# Nanobody mutations against a Rhodospirillaceae DUF1476 protein

The site on this DUF1476 domain-containing protein from Rhodospirillaceae is a mostly helical surface where acidic and basic side chains lie among histidines and hydrophobic residues. A binder has to cover the nonpolar patches while giving a partner to the polar groups it takes away from water. Nothing here has been assayed: all structures and effects on binding are model predictions.

Target sequence: MSNVFDDRKKAFEAKYQHDEEQRFRLVSHRNHLFGLWAAEALGLTGADAETYARGVVEVELTARGEDAVIGRVLGDLAARGIDIGEGRLRIKLEKCQGQAEARERAHPREPF

Starting nanobody (VHH): QVQLQESGGGLEQPGGSLRLSCATSGVTSNINALGWYRQAPGKQRELVATFISGGRILYADFVEGRFTISRDNAKNTVYLQMNGLRPEDTAVYYCHALEIPAGSPRVEDYWGQGTQVTVSS

Folding the sequences together gives this model.
């Protein structure tokens, strides 16, 4: 009885830590996909697009949640006069979330 | 392959100091971020401090002024100097590397095993 309880607690803690690491990777992947799409909408190509997308991922490093990433991209689009509003950005981010989730389920990451 | 190993955790009094070390190997030019996160029991893992691309450093708001991240490239080691420790700093501290290869939507990240920091109340 006590061993079953202790084993369950250890399993929960290990699963929770594993889930946190996978959630972090999933969010980073989502934000990178979103940043690549936003770079294209901004007219960026090649290395400039990659640099922009990495910057979008970096925004979430300090501000957990979707609002910081959406706000950054919304501001950048507005600065260039591109008429893509917050609602459409949230829809796109949700699609990127789905793409990241599907990829993680189908292909667990391999070593480089 | 990137490998990260933390050390330097321990038990401290409020107001005390600790220096955490993260030995790195396999770090490539594709590393977009390299730094420290922490996780208290039952809480989400959160940023403490990290180097990012372009030589910039990000600190979480709760850290400003108390902790300093530094790096010794000759030793392949990233440090977190923790001063003014408080009981709420009690957590497992993890080294983290984020890799975003050029020309790919791929994102890879790597975590160390963690080092426990305990600040007595």
């Amino acid at each position: 009885m006590s061993n079953v309880f202790d084993d369950r607690k250890k399993a929960f803690e290990a699963k929770y830590q594993h889930d946190e690491e996978q959630r972090f990777r999933l969010v980073s992947h989502r934000n990178h996909l979103f940043g690549l799409w936003a770079a294209e909408a901004l007219g960026l190509t090649g290395a400039d697009a990659e640099t922009y997308a990495r910057g979008v991922v970096e925004v979430e490093l300090t501000a957990r949640g979707e609002d910081a990433v959406i706000g950054r991209v919304l501001g950048d689009l507005a600065a260039r006069g591109i008429d893509i509003g917050e609602g459409r950005l949230r829809i796109k981010l949700e699609k990127c979330q789905g793409q990241a989730e599907a990829r993680e389920r189908a292909h667990p990451r391999e070593p480089f | 392959q990137v490998q990260l190993q933390e050390s330097g955790g321990g038990l401290e009094q409020p107001g005390g100091s600790l220096r955490l070390s993260c030995a790195t190997s396999g770090v490539t030019s594709n590393i977009n971020a390299l730094g420290w996160y922490r996780q208290a029991p039952g809480k989400q893992r959160e940023l403490v401090a990290t180097f990012i691309s372009g030589g910039r450093i990000l600190y979480a708001d709760f850290v400003e002024g108390r902790f300093t991240i530094s790096r010794d490239n000759a030793k392949n080691t990233v440090y977190l100097q923790m001063n003014g420790l408080r009981p709420e700093d009690t957590a497992v501290y993890y080294c983290h590397a984020l890799e975003i290869p050029a020309g790919s939507p791929r994102v890879e990240d790597y975590w160390g095993q963690g080092t426990q920091v305990t600040v007595s109340s």

Residues are numbered sequentially along each chain, with no antibody numbering scheme. In the starting complex, the binder's CDR3 lies across target Arg25, Ser28, His29, His32, Arg54 and Val57. CDR1 and CDR2 meet target Glu58, and the framework rests against target Glu20, Glu21, Phe24 and Arg64. Every mutation is in the binder, and each mutant is compared with the parent, meaning the best design up to that point.

## Y110L

In the Y110L mutant, the predicted bond with the target is far weaker than in the parent. Binder Tyr110, in CDR3, has no stable contact with the target, and with leucine there the complex cannot be placed reliably. The contacts do not explain the loss, though the ring may help support the loop.

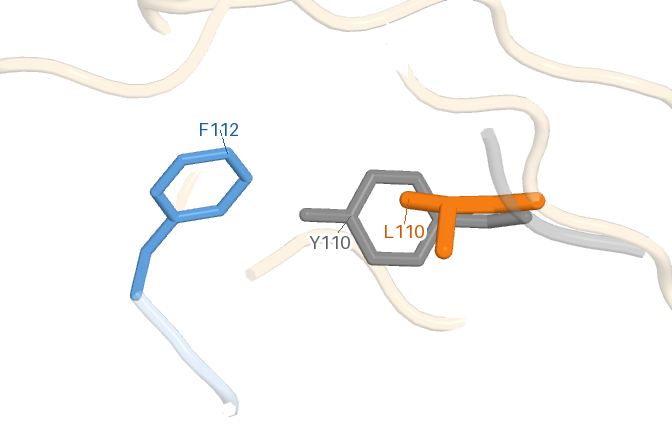
Y110L laid onto the parent's pose near target Phe112, with the old side chain in gray, the new one in orange and target residues in blue. Each close-up shows one of several predicted models, with close polar atoms joined by dashes; the text goes by what most predictions agree on, which may be fewer bonds.

## I100Y

Swapped into the parent, I100Y is predicted to impair binding severely. Binder Ile100, in CDR3, sits against target His32, Arg54 and Val57, and its backbone hydrogen-bonds to Arg54. The tyrosine mutant has no dependable binding geometry. A long, rigid ring probably fits poorly in the space that the compact isoleucine fills.

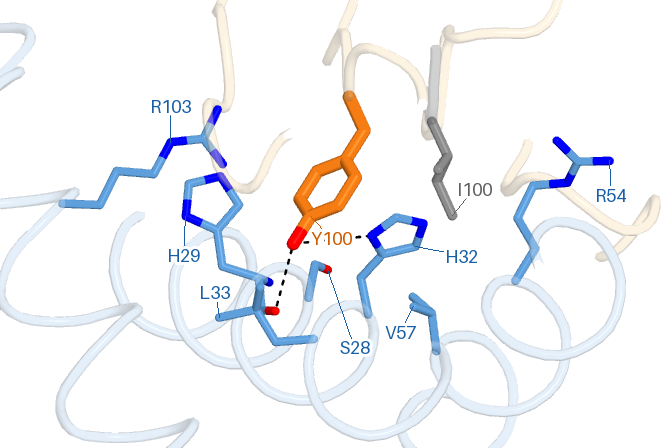
I100Y with target Ser28, His29, His32, Leu33, Arg54, Val57 and Arg103.

## E99R

Next to the parent, the E99R mutant is predicted to bind far worse. Binder Glu99, in CDR3, makes no lasting target contact, yet arginine leaves the placement of the nanobody uncertain. No lost contact accounts for this. The charge reversal might disturb the loop or be unfavorable near the target's basic residues.

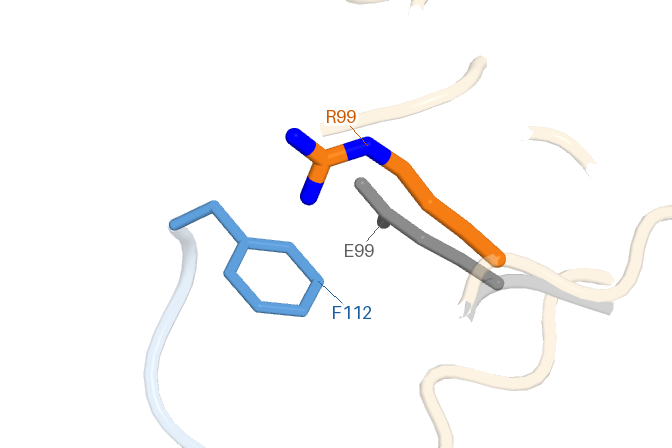
E99R laid onto the parent's pose, with target Phe112.

## R106Y

With R106Y, the computed bond with the target is stronger than in the parent. Binder Arg106, in CDR3, only grazes target His32 and Arg103, whereas tyrosine packs against His29 and Arg103. Aromatic rings are good partners for histidine and arginine, and the mutation also removes a positive charge from beside a target arginine. Either effect could contribute. R106Y is carried forward in the new parent.

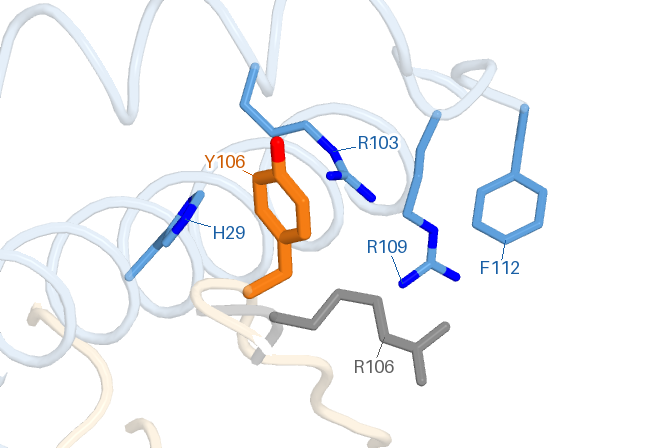
R106Y with target His29, Arg103, Arg109 and Phe112.

## D109Q

Introduced into the parent, D109Q impairs predicted binding. Binder Asp109, in CDR3, lies against target Arg25 and forms a salt bridge with it. Glutamine gives this up and leans on target Phe24, and the nanobody shifts on the site.

Binder Asn32 gains packing with target Glu58, Leu98 reaches target Phe24, and Gln44 hydrogen-bonds to target Tyr16. However, binder Tyr37 leaves Phe24, Arg45 loses its salt bridge to target Glu21, and the Gly103 backbone loses its hydrogen bond to target Glu50. The new contacts apparently do not make up for the old.

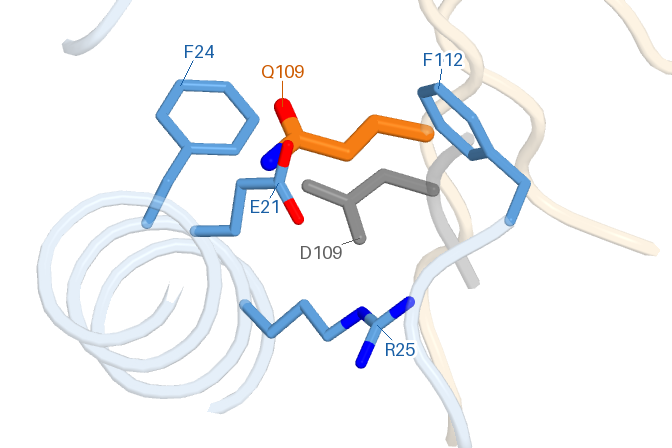
D109Q with target Glu21, Phe24, Arg25 and Phe112.

## Y106F

The Y106F mutant is predicted to bind about as well as the parent. Phenylalanine rests on target His29 and Arg103 just as tyrosine does. This suggests that the ring does the useful work at binder position 106 and that the hydroxyl adds little. The parent keeps Tyr106.

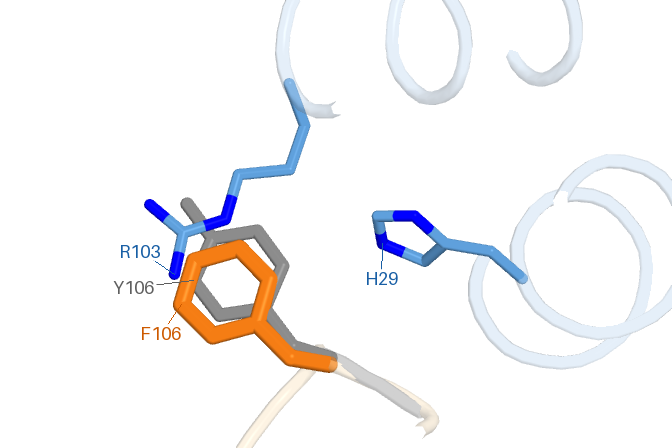
Y106F with target His29 and Arg103.

## N32Q

In the N32Q mutant, the modelled bond with the target is much weaker than in the parent. Binder Asn32, in CDR1, packs against target Arg54 and hydrogen-bonds to Glu58. Glutamine offers the same amide on a longer, more flexible arm, but the mutant yields no trustworthy pose. The amide may no longer sit where it can serve both neighbors.

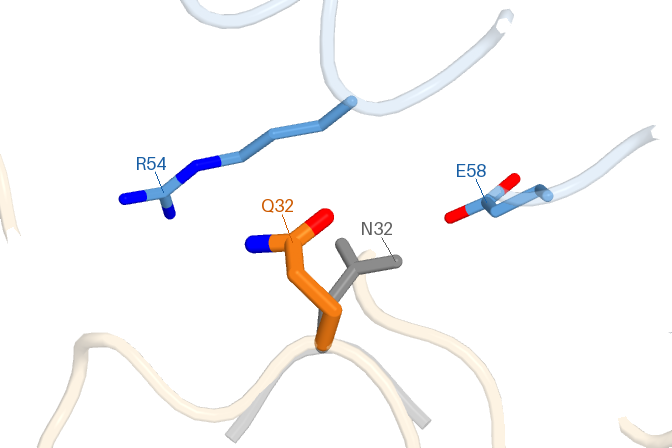
N32Q with target Arg54 and Glu58.

## I100V

Placed in the parent, I100V is expected to impair binding. Valine still touches target His32 and Arg54 and makes a backbone hydrogen bond to Arg54, but it loses isoleucine's contact with Val57. The side chain is only one carbon smaller, so that last bit of hydrophobic reach seems to matter.

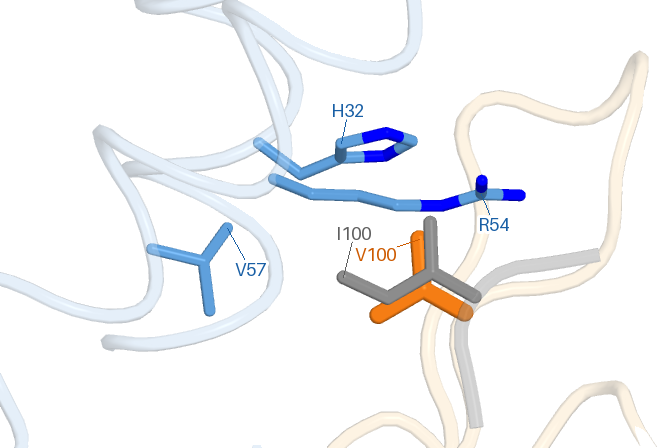
I100V with target His32, Arg54 and Val57.

## S53Y

Next to the parent, the S53Y mutant binds worse in the prediction. Binder Ser53, in CDR2, hydrogen-bonds to target Glu58. Tyrosine loses that bond and merely brushes Arg54, presumably because its hydroxyl lies too far from the backbone to stand in for serine's. A new contact between binder Gln39 and target Tyr16 does not compensate.

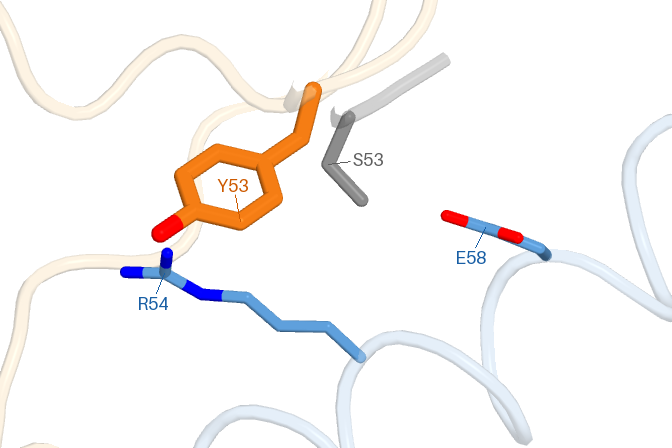
S53Y with target Arg54 and Glu58.

## D109N

In the D109N mutant, the bond with the target is predicted to be stronger than in the parent. Asparagine gives up the packing and salt bridge with target Arg25 and hydrogen-bonds to Ser28 instead.

Glutamine also removes the charge, with the opposite result, so neutrality alone cannot be the explanation. The likelier reading is that the shorter amide is well placed for Ser28, a partner that glutamine does not pick up. D109N joins R106Y in the parent.

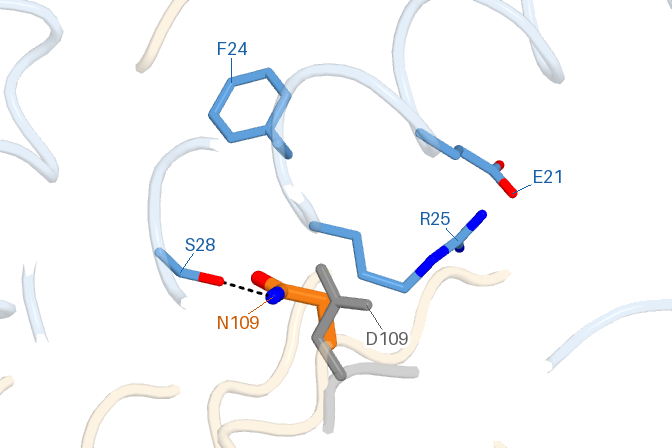
D109N with target Glu21, Phe24, Arg25 and Ser28.

## E108R

Swapped into the parent, E108R leaves predicted binding essentially unchanged. Binder Glu108, in CDR3, forms a salt bridge with target Arg109, while the arginine replacing it lies against target Phe112. Either the two interactions are of similar worth or neither contributes much. Glu108 stays.

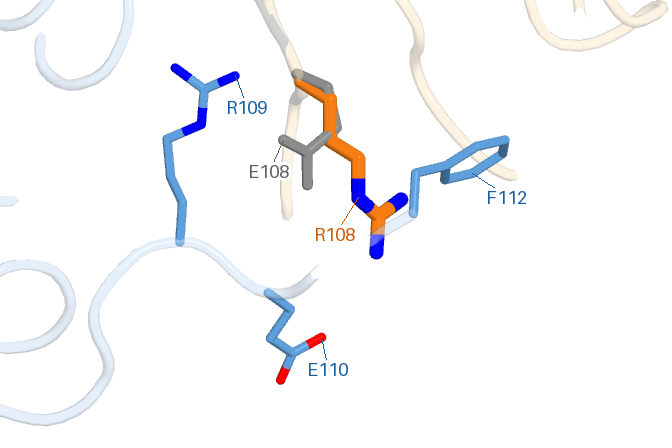
E108R with target Arg109, Glu110 and Phe112.

## L58I

Compared with the parent, the L58I mutant is expected to bind about equally well. Both isomers pack against target Thr62 from CDR2, so the position of the branch appears unimportant. Binder Tyr94 gains a hydrogen bond to target Gln17 without a clear overall benefit, and the mutation is not retained.

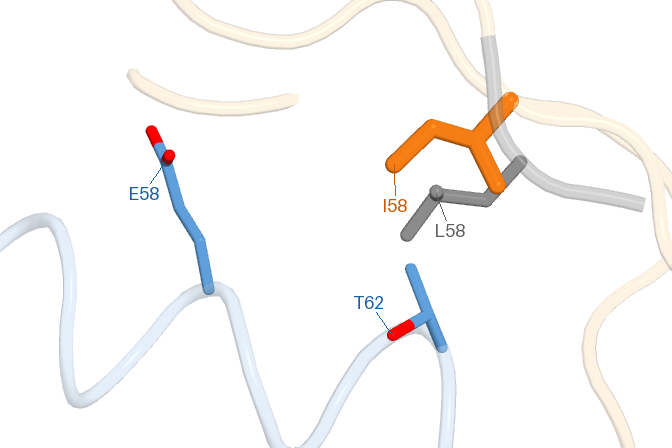
L58I with target Glu58 and Thr62.

## L58G

With L58G, the computed bond with the target is about as strong as in the parent. Glycine has no side chain and all but loses the contact with target Thr62. Together with L58I, this implies that packing from binder position 58 carries little of the interface. The parent keeps leucine.

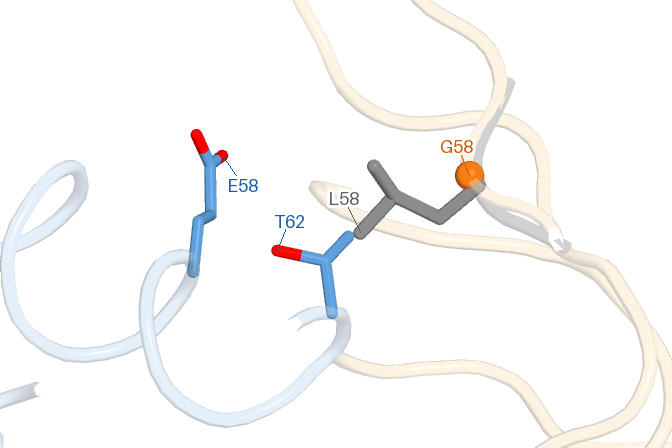
L58G with target Glu58 and Thr62.

## I100E

Put into the parent, I100E is predicted to impair binding. Glutamate forms a salt bridge with target Arg54 but gives up isoleucine's packing against His32, Arg54 and Val57. A carboxylate is costly to remove from water, and the ion pair seems not to replace the lost nonpolar fit. Tyrosine, valine and glutamate all point to a position that is sensitive to both shape and polarity.

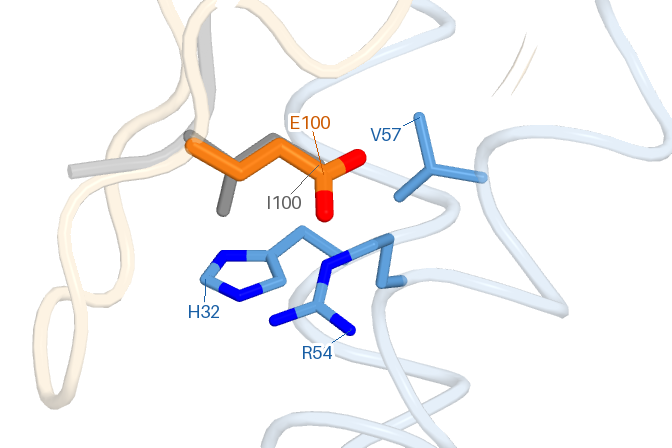
I100E with target His32, Arg54 and Val57.

## L98R

Next to the parent, the L98R mutant is modelled as binding worse. Binder Leu98, in CDR3, is only loosely in touch with target Ser28 and Val57. Arginine packs against Val57 but finds no salt bridge, and framework Leu47 loses its contact with target Thr62. A larger side chain with an unpaired charge probably suits this spot poorly.

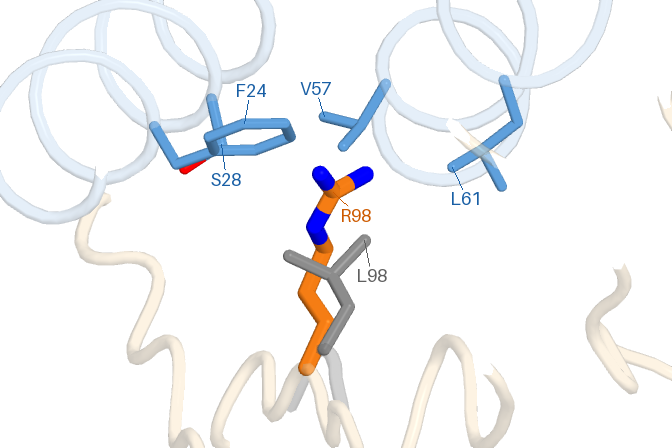
L98R with target Phe24, Ser28, Val57 and Leu61.

## N32Y

In the N32Y mutant, the predicted bond with the target is stronger than in the parent. Tyrosine keeps asparagine's packing against target Arg54 and its hydrogen bond to Glu58, and also packs against Glu58. Given the glutamine result, extra length is not enough. The advantage more plausibly comes from a rigid, flat surface that can also hydrogen-bond.

Elsewhere, binder Arg45 gains packing with target Glu21, Asn109 gains packing with target Phe24, and Tyr94 hydrogen-bonds to target Gln17. Binder Leu47 and Leu58 both leave target Thr62. N32Y is carried forward with R106Y and D109N.

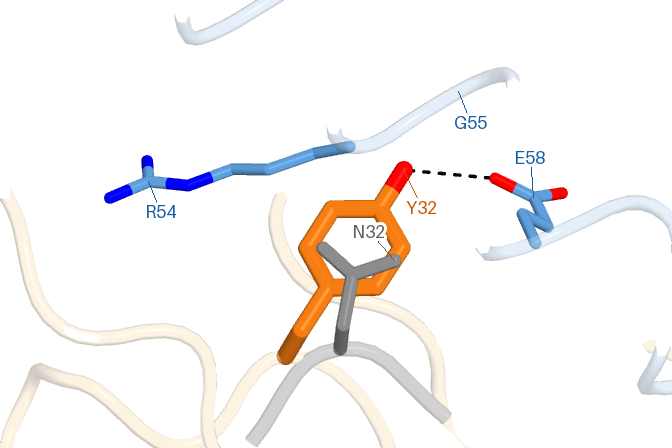
N32Y with target Arg54, Gly55 and Glu58.

## L34I

Introduced into the parent, L34I does not appreciably alter predicted binding. Neither leucine nor isoleucine at this CDR1 position holds a contact with the target. Binder Leu47 regains target Thr62, which again suggests that touching this threonine is worth little. Leu34 stays.

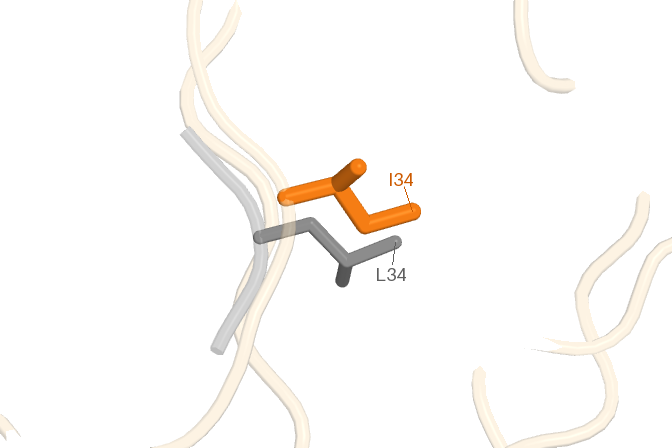
L34I, with no target residue close enough to be drawn.

## L98Y

Next to the parent, the L98Y mutant is predicted to bind far worse. In this parent, binder Leu98 packs against target Val57 and Leu61. Tyrosine keeps both and adds Ser28, so the contacts alone do not explain the drop. Since arginine also fares poorly here, a larger, more polar side chain may crowd the interface or bury a group that has no partner.

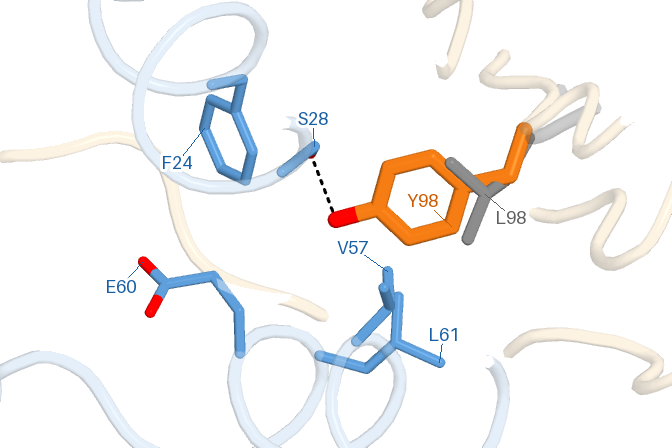
L98Y with target Phe24, Ser28, Val57, Glu60 and Leu61.

## The final design

The best design combines N32Y, R106Y and D109N. It is predicted to bind far better than the starting nanobody, and its interface is modelled with confidence.

Final sequence: QVQLQESGGGLEQPGGSLRLSCATSGVTSNIYALGWYRQAPGKQRELVATFISGGRILYADFVEGRFTISRDNAKNTVYLQMNGLRPEDTAVYYCHALEIPAGSPYVENYWGQGTQVTVSS

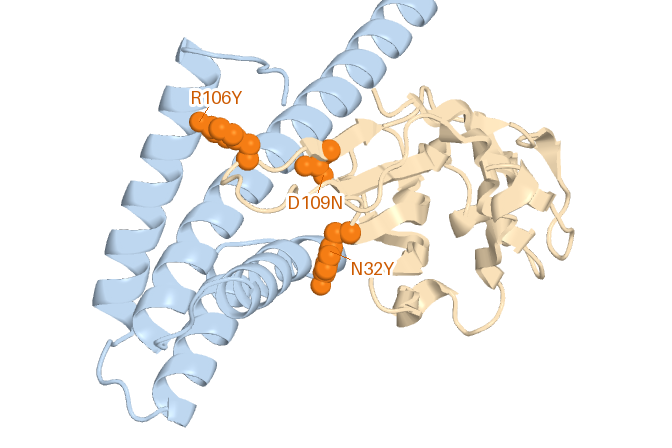
The whole final complex, with the target in pale blue, the binder in pale orange and the side chains that differ from the start as orange spheres.

## What the target wants from a binder

The predictions favor a CDR3 that fits closely along the helices. Binder position 100 does best with isoleucine, which spans target His32, Arg54 and Val57, and position 98 with leucine against Val57 and Leu61. Position 106 wants an aromatic ring, tyrosine or phenylalanine, on target His29 and Arg103. Position 109 prefers the short amide of asparagine, hydrogen-bonded to target Ser28, even at the cost of a salt bridge.

Around target Arg54 and Glu58, the predictions favor tyrosine at binder position 32 and keeping the small Ser53. The final model also has binder Arg56 paired with Glu58, Val107 against target Ser28, His29 and His32, and a framework patch in which Tyr37, Arg45 and Trp111 cover target Glu21 and Phe24. These positions were not mutated, so their individual worth is unknown. Binder positions 58 and 108 tolerate the mutations tried, as does position 34 with a conservative swap.

The predictions argue against tyrosine at binder positions 53, 98 and 100, arginine at 98, glutamate or valine at 100, and glutamine at 32 or 109. They also favor keeping Glu99 and Tyr110, whose replacements are very costly even though neither residue holds a contact with the target.